# Shaping a Nanobody to the Surface of ThiS

An arginine sits in a loop of the thiamine biosynthesis protein ThiS, offering a positive charge at the tip of a long, flexible side chain. Nearby lie leucines, the end of a helix and several strands, and together they form the site approached by a 123-residue nanobody.

Target sequence: MLQNRVVSGQRGNMPKTIMIRLNGEEYSTGAATLAGLISELGLEQRMIAIERNLEVVPKSQYASTPLITGDRIELVHMIGGG

Starting nanobody: QVQLVETGGGLVQAGGSLRLSCAASGSIDSILAMGWFRQAPGKEREFVATILVDAGKTYYADSVKGRFTISRDNGKNMVYLQMHSLKPEDTAIYYCAANYNVPRRNPEAFKYWGQGTQVTVSS

In silico complex, binder last:
Amino acid sequence: MLQNRVVSGQRGNMPKTIMIRLNGEEYSTGAATLAGLISELGLEQRMIAIERNLEVVPKSQYASTPLITGDRIELVHMIGGG
Amino acid sequence: QVQLVETGGGLVQAGGSLRLSCAASGSIDSILAMGWFRQAPGKEREFVATILVDAGKTYYADSVKGRFTISRDNGKNMVYLQMHSLKPEDTAIYYCAANYNVPRRNPEAFKYWGQGTQVTVSS
């Protein structure tokens, strides 16, 4: 795991993307948090469960859970009978 | 269970255009991703394009970016692949695929497949 730090004083105009593994595939995302990733994927209204680096992340923590390069995200769509 | 039926394949000259259609039926409300894959003779099935059903976000193989467009008909069970500027190397059987999770490029991650439609691009 090596991150390319943005040096203090750089403008924040670049589209920042990072590379994560999403369900076993490399995925480039502009999201900074799990909540942002869910919004990018359009899954706000779906029943899903997320593990980040083998730890379950409850929905209440999506907005406060940062994504970093190399994160392993497992997303499970919970198909429920109504 | 989800059934997928592709139509729109055929013979076309290089530089030409085709539009493929995929009709989905069955238990489609649980589908999160639909896409197109293709298989040329002697090659493995390869990713062409995927659309995330809810977000409408699209992904393309580098070899088709700018030439192919995947789209979905809201309120209907149709996914389309509009192909422009076709090249002989686009010749393949094109398969519609669908899944209940968010895979994008790996054909092994897609559960449902159509029977395929042949696209042949002559030089």
């Amino acid at each position: 795991m090596l991150q390319n730090r943005v040096v203090s004083g750089q403008r924040g105009n670049m589209p920042k993307t990072i590379m994560i593994r999403l369900n076993g595939e490399e995925y480039s995302t502009g999201a900074a948090t799990l909540a942002g990733l869910i919004s990018e994927l359009g899954l706000e209204q779906r029943m899903i469960a997320i593990e980040r680096n083998l730890e379950v992340v409850p929905k209440s923590q999506y907005a406060s859970t940062p994504l970093i390069t190399g994160d392993r995200i497992e997303l499970v769509h919970m198909i429920g009978g109504g | 269970q989800v059934q997928l039926v592709e139509t729109g394949g055929g013979l076309v000259q290089a530089g030409g255009s085709l539009r493929l259609s995929c009709a989905a039926s069955g238990s489609i409300d649980s589908i999160l991703a639909m896409g197109w894959f293709r298989q040329a003779p002697g090659k493995e099935r390869e990713f062409v394009a995927t659309i995330l059903v809810d977000a409408g976000k699209t992904y393309y193989a580098d070899s088709v970016k700018g030439r192919f467009t995947i789209s979905r008909d809201n309120g209907k069970n149709m996914v389309y692949l509009q192909m422009h500027s076709l090249k002989p190397e686009d010749t393949a059987i094109y398969y519609c695929a669908a899944n209940y999770n968010v895979p994008r490029r790996n054909p092994e991650a897609f559960k449902y497949w159509g029977q395929g439609t042949q696209v042949t691009v002559s030089s």

Nothing here is measured in the laboratory: all structures and binding effects are computational predictions. Numbering runs sequentially along each chain, without an antibody scheme. Each step makes replacements in the parent, the best binder so far, whose recognition loops are CDR1, CDR2 and CDR3.

## 1. Leu32Asp and Asp54Gln

The binder's Leu32, in CDR1, rests against target Leu43, Arg46 and His77. Its Asp54, in CDR2, lies against target Gly42 and forms a salt bridge with Arg46.

The predicted binding verdict on Leu32Asp with Asp54Gln is a large decline. No reliable complex emerges. Placing a charge in a nonpolar contact and neutralizing the arginine's partner could each be responsible.

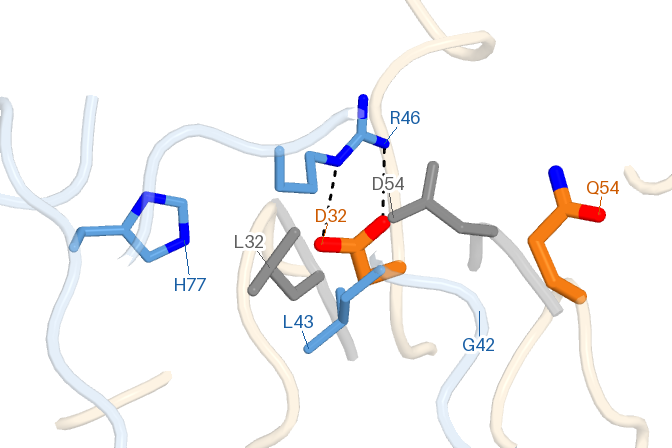
Leu32Asp and Asp54Gln near target Gly42, Leu43, Arg46 and His77, with old side chains gray, new ones orange and target residues blue. Only one of the repeated predictions is pictured each time, with dashes for its possible hydrogen bonds; a bond that most other predictions lack is treated as absent in the text.

## 2. Leu32Lys and Tyr100Phe

Leu32 is replaced along with Tyr100 of CDR3, which touches target Ile79 and hydrogen-bonds through its backbone to target His77.

I'd call Leu32Lys with Tyr100Phe a heavy loser for predicted binding. The binder has no dependable placement. Phenylalanine merely lacks a hydroxyl, so suspicion falls on lysine, which would bring positive charge close to target Arg46.

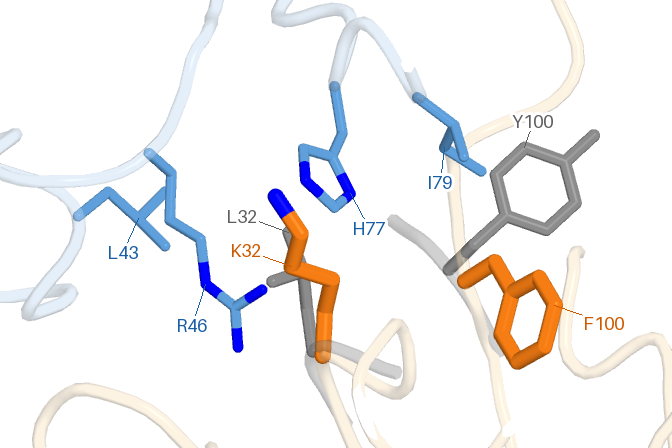
Leu32Lys and Tyr100Phe, overlaid on the parent's pose, near target Leu43, Arg46, His77 and Ile79.

## 3. Tyr100Asp

The binder's Tyr100, neighbor to target His77 and Ile79, now changes alone, from a large aromatic residue to a small acid.

Carrying Tyr100Asp, the binder is predicted to bind better than the parent, and it becomes the new parent. Aspartate keeps the backbone bond to His77 and the contact with Ile79. The ring is evidently dispensable, but these unchanged contacts do not explain the gain.

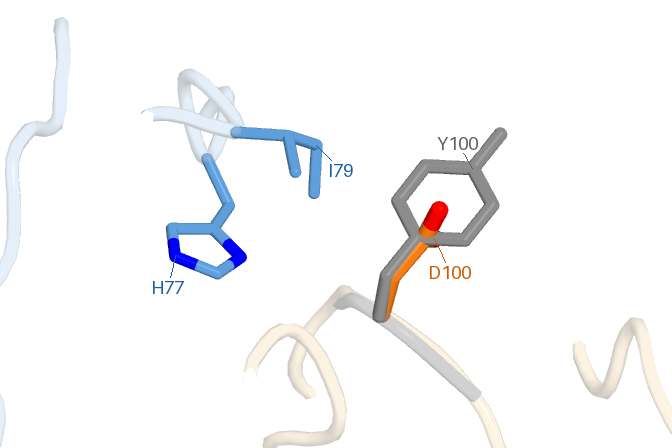
Tyr100Asp beside target His77 and Ile79.

## 4. Leu32Ile and Asp100Tyr

Leu32, lying against target Leu43, Arg46 and His77, becomes its isomer. Asp100, beside target His77 and Ile79, returns to tyrosine.

The computed verdict on Leu32Ile with Asp100Tyr is that binding worsens, so the parent stays. Ile32 reaches Leu43 and His77 but misses Arg46, while Tyr100 keeps aspartate's contacts. Undoing step 3 could account for the decline, leaving isoleucine's own effect uncertain.

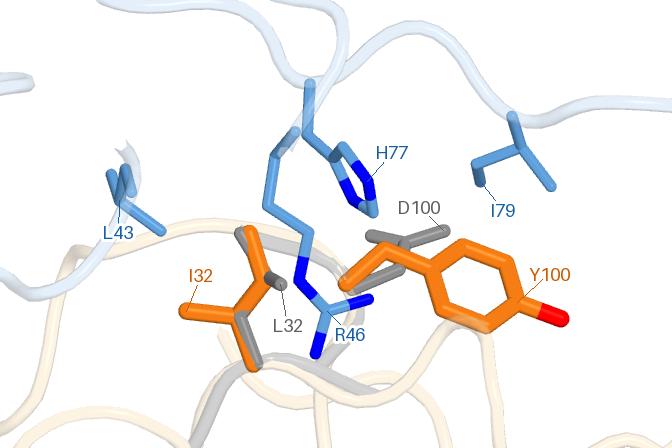
Leu32Ile and Asp100Tyr with target Leu43, Arg46, His77 and Ile79.

## 5. Asn101Gln and Arg104Leu

In CDR3, Asn101 hydrogen-bonds to target Asn23 and the backbone of target Leu75. Arg104 leans on target Tyr27 and bonds through its backbone to target Glu25.

I'd call Asn101Gln with Arg104Leu a predicted winner, and both are carried forward. Gln101 switches to His77, lying against it and bonding to its backbone. Leu104 keeps the Glu25 bond but leaves Tyr27, and the binder's Pro103 meets Asn23. The longer amide may seat the loop better, though the credit cannot be divided.

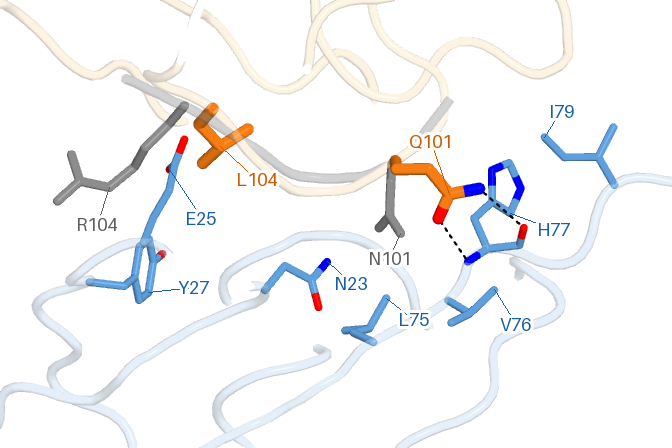
Asn101Gln and Arg104Leu among target Asn23, Glu25, Tyr27, Leu75 and His77.

## 6. Leu32Ile and Leu52Phe

Leu32 still touches target Leu43, Arg46 and His77, while Leu52 of CDR2 contacts target Leu41.

With Leu32Ile and Leu52Phe, the binder improves on the parent in modelled binding and takes its place. Both residues keep their predecessors' partners. In CDR3, Pro103 leaves target Asn23 as the backbone of Val102 bonds to it, Arg105 bonds to the backbone of target Glu26, and Asn106 settles against target Glu25. Reshaping the nonpolar contacts may improve the fit across the interface.

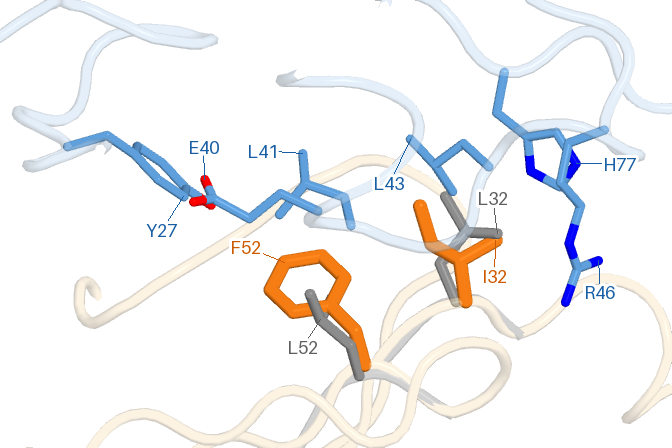
Leu32Ile and Leu52Phe near target Tyr27, Leu41, Leu43, Arg46 and His77.

## 7. Ile32Arg and Phe52Tyr

The same binder positions change again: Ile32, against target Leu43, Arg46 and His77, and Phe52, against target Leu41.

For Ile32Arg with Phe52Tyr, the predicted verdict is much weaker binding, and the parent stands. The model finds no convincing arrangement. Arg32 would plausibly repel Arg46, and the tyrosine hydroxyl may be costly to bury near Leu41.

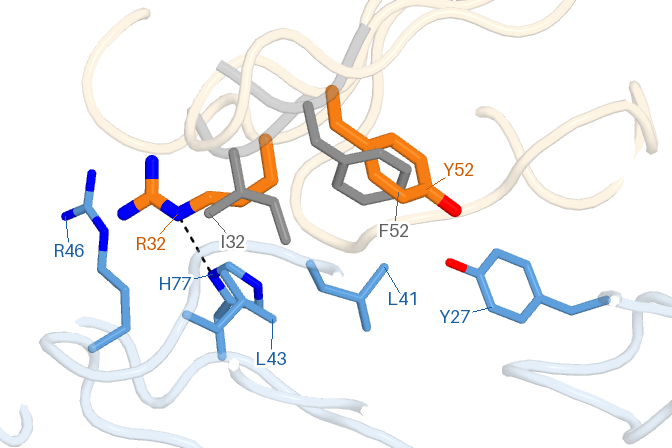
Ile32Arg and Phe52Tyr near target Tyr27, Leu41, Leu43, Arg46 and His77.

## 8. Ala55Ser

Ala55 of CDR2 only grazes target Ser39, Glu40, Leu41 and Gly42, where a helix ends.

I'd call Ala55Ser roughly neutral for predicted binding, and it is not adopted. Serine touches Leu41 and hydrogen-bonds to the backbones of Glu40 and Leu41. These bonds probably do little more than replace those that the same groups make with water.

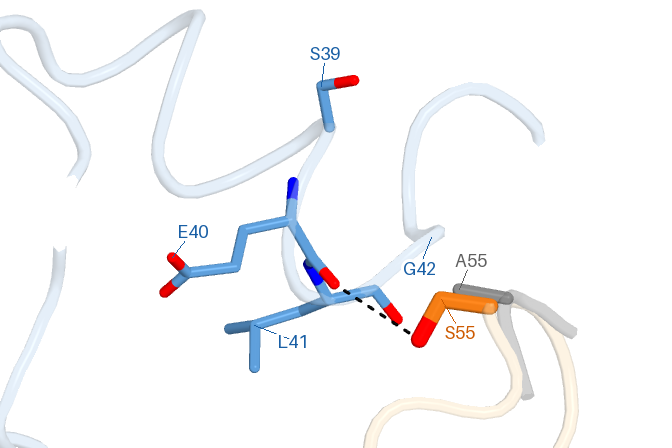
Ala55Ser beside target Ser39, Glu40, Leu41 and Gly42.

## 9. Asp100Glu and Leu104Arg

The binder's Asp100 adjoins target His77 and Ile79. Its Leu104 bonds through the backbone to target Glu25 and, in this parent, touches target Tyr27.

Carrying Asp100Glu and Leu104Arg, the binder is expected to be greatly impaired relative to the parent. Glu100 preserves aspartate's contacts. Arg104 instead bonds to the backbone of target Asn23 and lies against Glu25, while binder Arg105 and Asn106 lose the contacts gained in step 6. CDR3 seems to sit less well, although the longer acid may share the blame.

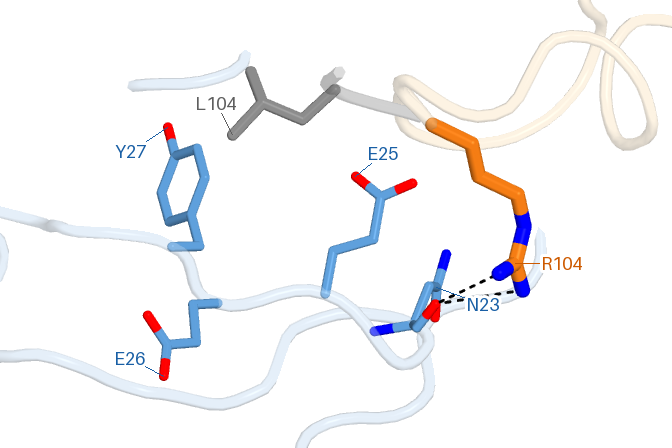
Leu104Arg with target Asn23, Glu25, Glu26 and Tyr27.

## 10. Ala55Ser, Pro107Leu and Phe110Trp

Ala55 skims target Ser39 through Gly42, whereas Pro107 and Phe110 of CDR3 have no lasting contact with the target.

The modelled verdict on Ala55Ser, Pro107Leu and Phe110Trp is a steep fall in binding. No trustworthy pose results. Since Ser55 alone is neutral, the CDR3 replacements are the likelier cause: losing proline's rigidity or enlarging a ring could distort the loop.

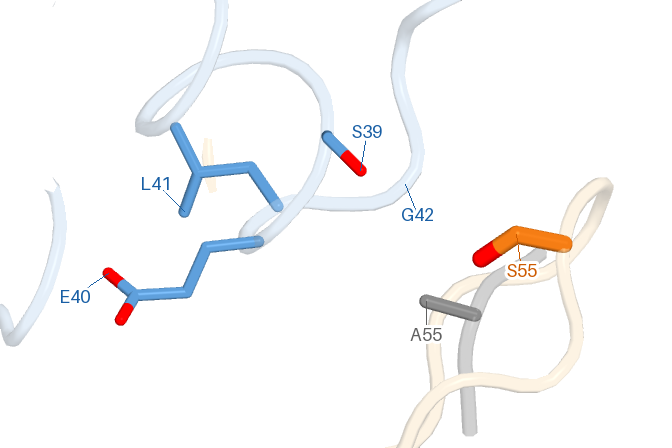
Ala55Ser near target Ser39, Glu40, Leu41 and Gly42.

## 11. Asp54Asn and Tyr59His

In CDR2, Asp54 touches target Gly42 and pairs with target Arg46, and Tyr59 rests on target Tyr27.

I'd call Asp54Asn with Tyr59His a loser by a wide predicted margin. Asn54 stays against Gly42 and bonds to its backbone, but the salt bridge is gone. His59 still meets Tyr27, while binder Arg105 and Asn106 again shed their step 6 contacts. Because asparagine preserves aspartate's shape, the missing charge is a natural suspect, though the smaller ring may contribute.

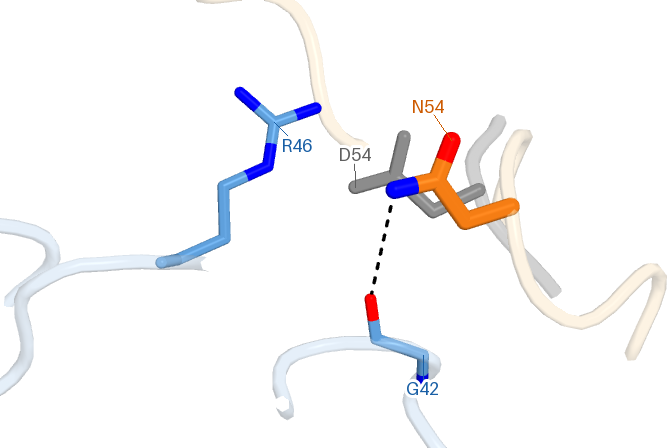
Asp54Asn beside target Gly42 and Arg46.

## 12. Ile31Val, Asp100Glu and Leu104Pro

The backbones of binder Ile31, Asp100 and Leu104 bond to target Arg46, His77 and Glu25, respectively. Asp100 also touches target Ile79, and Leu104 target Tyr27.

With Ile31Val, Asp100Glu and Leu104Pro, computed binding falls far below the parent's. Val31 and Glu100 retain their contacts, but Pro104 loses steady touch with the target and binder Asn106 releases Glu25. Proline has no backbone NH to donate, which may disrupt the strand contact. New interactions, including a salt bridge from binder Arg105 to Glu25, do not compensate.

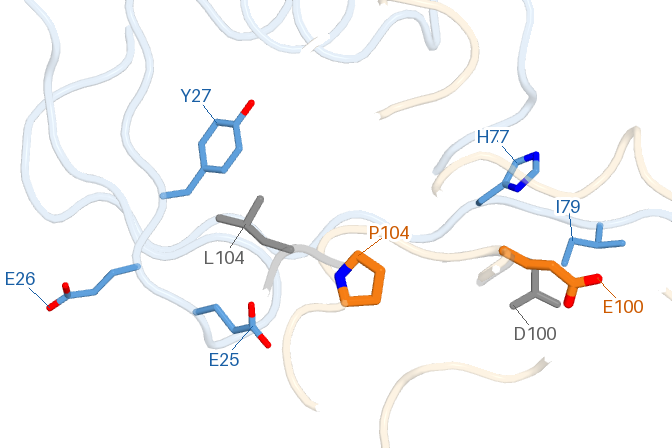
Asp100Glu and Leu104Pro with target Glu25, Glu26, Tyr27, His77 and Ile79.

## 13. Ile32Thr and Asp54Gly

Both binder residues meet target Arg46: Ile32 by packing and Asp54 by charge. Ile32 also contacts target Leu43 and His77, and Asp54 target Gly42.

The predicted verdict on Ile32Thr with Asp54Gly is sharply worsened binding. Thr32 keeps only Leu43 and His77, Gly54 scarcely brushes Gly42, and binder Val102 leaves target Leu75. Abandoning Arg46 at both positions probably outweighs new CDR2 contacts with target Tyr27 and Ser28.

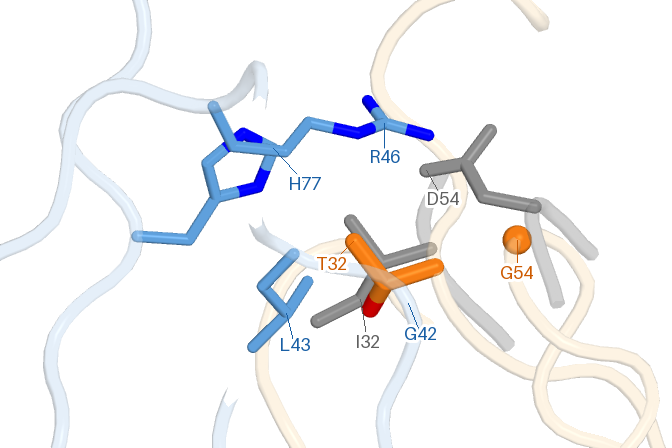
Ile32Thr and Asp54Gly near target Gly42, Leu43, Arg46 and His77.

## 14. Asp54Glu, Ala55Ser and Phe110Trp

The binder's Asp54 engages target Gly42 and Arg46, Ala55 grazes the end of the target helix, and Phe110 makes no steady target contact.

I'd call Asp54Glu, Ala55Ser and Phe110Trp together a predicted winner, and all enter the parent. Glu54 keeps the salt bridge and the Gly42 contact, Ser55 bonds to the backbone of target Glu40, and Trp110 stays off the target. Binder Phe52 now reaches target Tyr27, and Tyr59 bonds to the backbone of target Ser28.

The longer acid may let CDR2 shift while holding Arg46, though its effect is not isolated. With Ser55 and Trp110 tolerated here, Pro107Leu becomes the chief suspect in step 10.

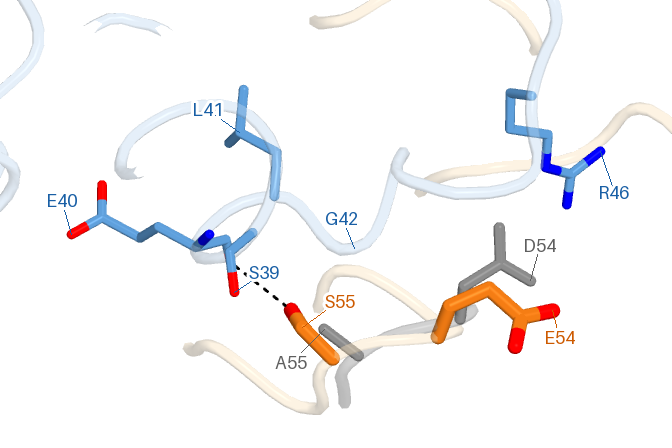
Ala55Ser and Asp54Glu beside target Glu40, Leu41, Gly42 and Arg46.

## 15. Ile32Gln and Pro103Phe

Ile32 lies against target Leu43, Arg46 and His77, and the backbone of Pro103 in CDR3 bonds to target Tyr27.

Bearing Ile32Gln and Pro103Phe, the binder is predicted to bind far more weakly than the parent. Its placement becomes uncertain. A polar amide may suit the nonpolar contact poorly, and exchanging proline for a bulky ring may unsettle CDR3.

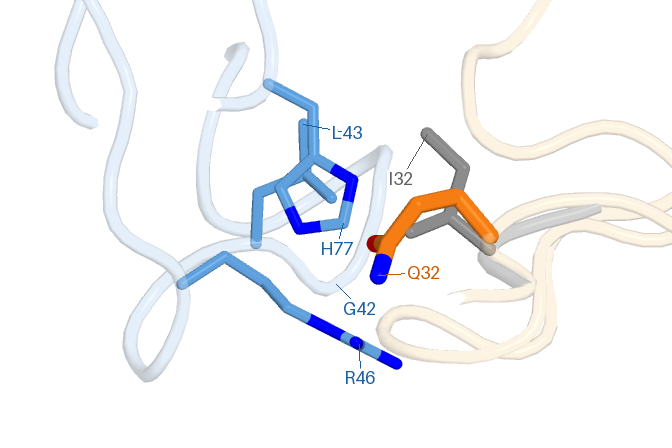
Ile32Gln, overlaid on the parent's pose, near target Gly42, Leu43, Arg46 and His77.

## 16. Ser30Glu and Asn106Glu

Ser30 of CDR1 touches target Ile79. Asn106 of CDR3 lies against target Glu25 and bonds to it through the backbone.

The computed verdict on Ser30Glu with Asn106Glu is a large loss of binding. Glu30 trades Ile79 for a backbone bond to target Arg46, and Glu106 hardly reaches Glu25. Binder Val102 and Leu104 lose their backbone bonds to target Asn23 and Glu25, although Leu104 now leans on both. Repulsion between Glu106 and Glu25 could be displacing the loop.

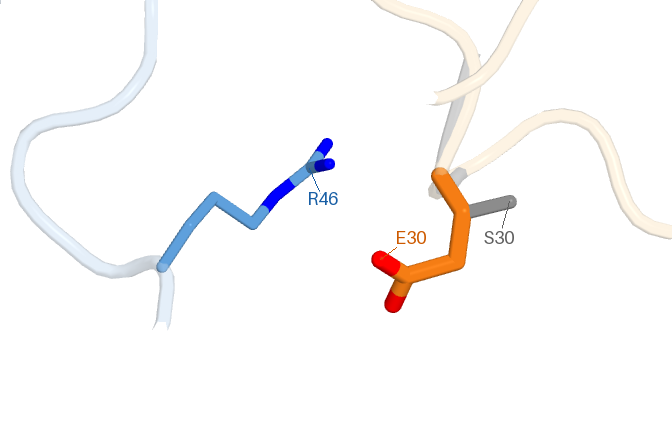
Ser30Glu beside target Arg46, with the parent overlaid on the variant's pose.

## 17. Ile32Met, Asp100Asn and Val102Phe

The binder's Ile32 contacts target Leu43, Arg46 and His77, and Asp100 adjoins target His77 and Ile79. Val102 nestles among target Leu22, Tyr27, Leu41 and Leu75, its backbone bonded to target Asn23.

I'd call Ile32Met, Asp100Asn and Val102Phe a severe loser in predicted binding. No credible complex is found. Phenylalanine may overfill valine's pocket, but methionine's flexibility and the lost charge at position 100 are also possible causes.

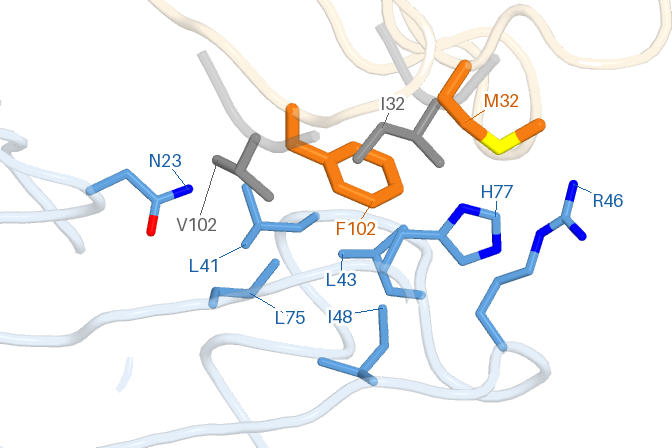
Val102Phe and Ile32Met among target Asn23, Leu41, Leu43, Arg46, Leu75 and His77.

## 18. Ser55Ala and Leu104Met

The binder's Ser55 bonds to the backbone of target Glu40. Its Leu104 touches target Tyr27 and makes a backbone bond to target Glu25.

Carrying Ser55Ala and Leu104Met, the binder is impaired in modelled binding, and the parent is retained. Ala55 merely skims the helix end, and Met104 rests on target Leu22 and Glu25 without the backbone bond. Binder Phe52, Tyr59 and Val102 lose contacts with target Tyr27, Ser28 and Leu41, respectively. Methionine seems the likelier cause, given step 8, though serine may matter more beside Glu54.

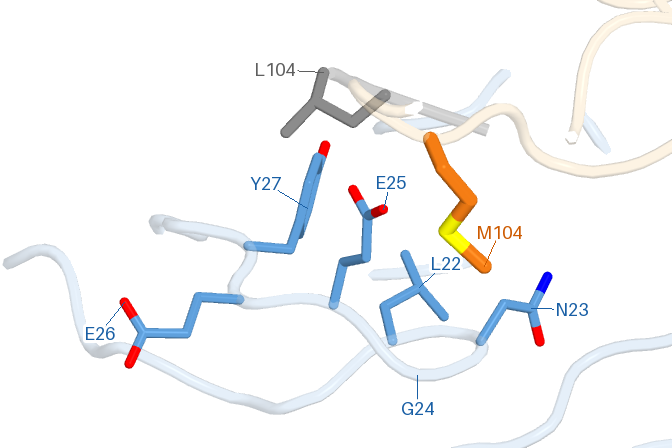
Leu104Met with target Leu22, Asn23, Glu25 and Tyr27.

## What ThiS asks of a binder

The best design comes from step 14 and is predicted to bind far better than the starting nanobody, with a confidently modelled interface. It carries Leu32Ile, Leu52Phe, Asp54Glu, Ala55Ser, Tyr100Asp, Asn101Gln, Arg104Leu and Phe110Trp.

Final nanobody: QVQLVETGGGLVQAGGSLRLSCAASGSIDSIIAMGWFRQAPGKEREFVATIFVESGKTYYADSVKGRFTISRDNGKNMVYLQMHSLKPEDTAIYYCAANDQVPLRNPEAWKYWGQGTQVTVSS

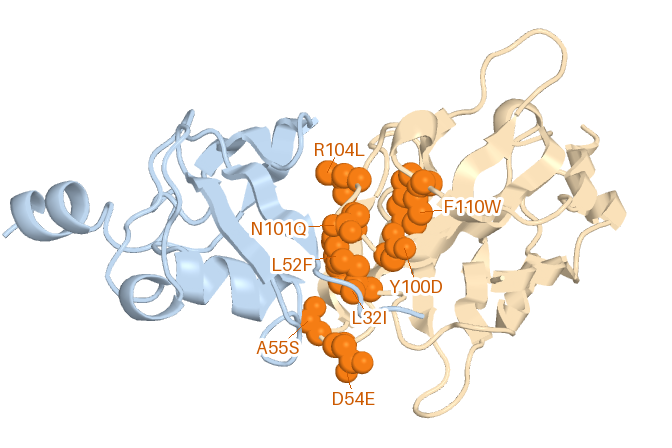
The whole final complex, with the target pale blue, the binder pale orange and side chains that differ from the start as orange spheres.

Most replacements come in groups, so individual preferences are largely inferences. Around target Arg46, the predictions favor an acid at binder position 54, leucine or isoleucine at 32, and backbone bonds from 29 and 31. Near target Tyr27 and Leu41, they favor phenylalanine at 52, tyrosine at 59 and a compact valine at 102. Beside target His77, they favor glutamine at 101 and aspartate over tyrosine at 100. Along the target strand from Glu25 to Tyr27, they favor backbone bonds from binder residues 103 to 106, with leucine at 104.

The predictions argue against a polar or charged residue at binder position 32, a neutral one at 54, extra bulk at 102 and an acid at 106. They also discourage removing the prolines at 103 and 107 or adding one at 104, since the shape of CDR3 appears to matter even where it does not touch the target.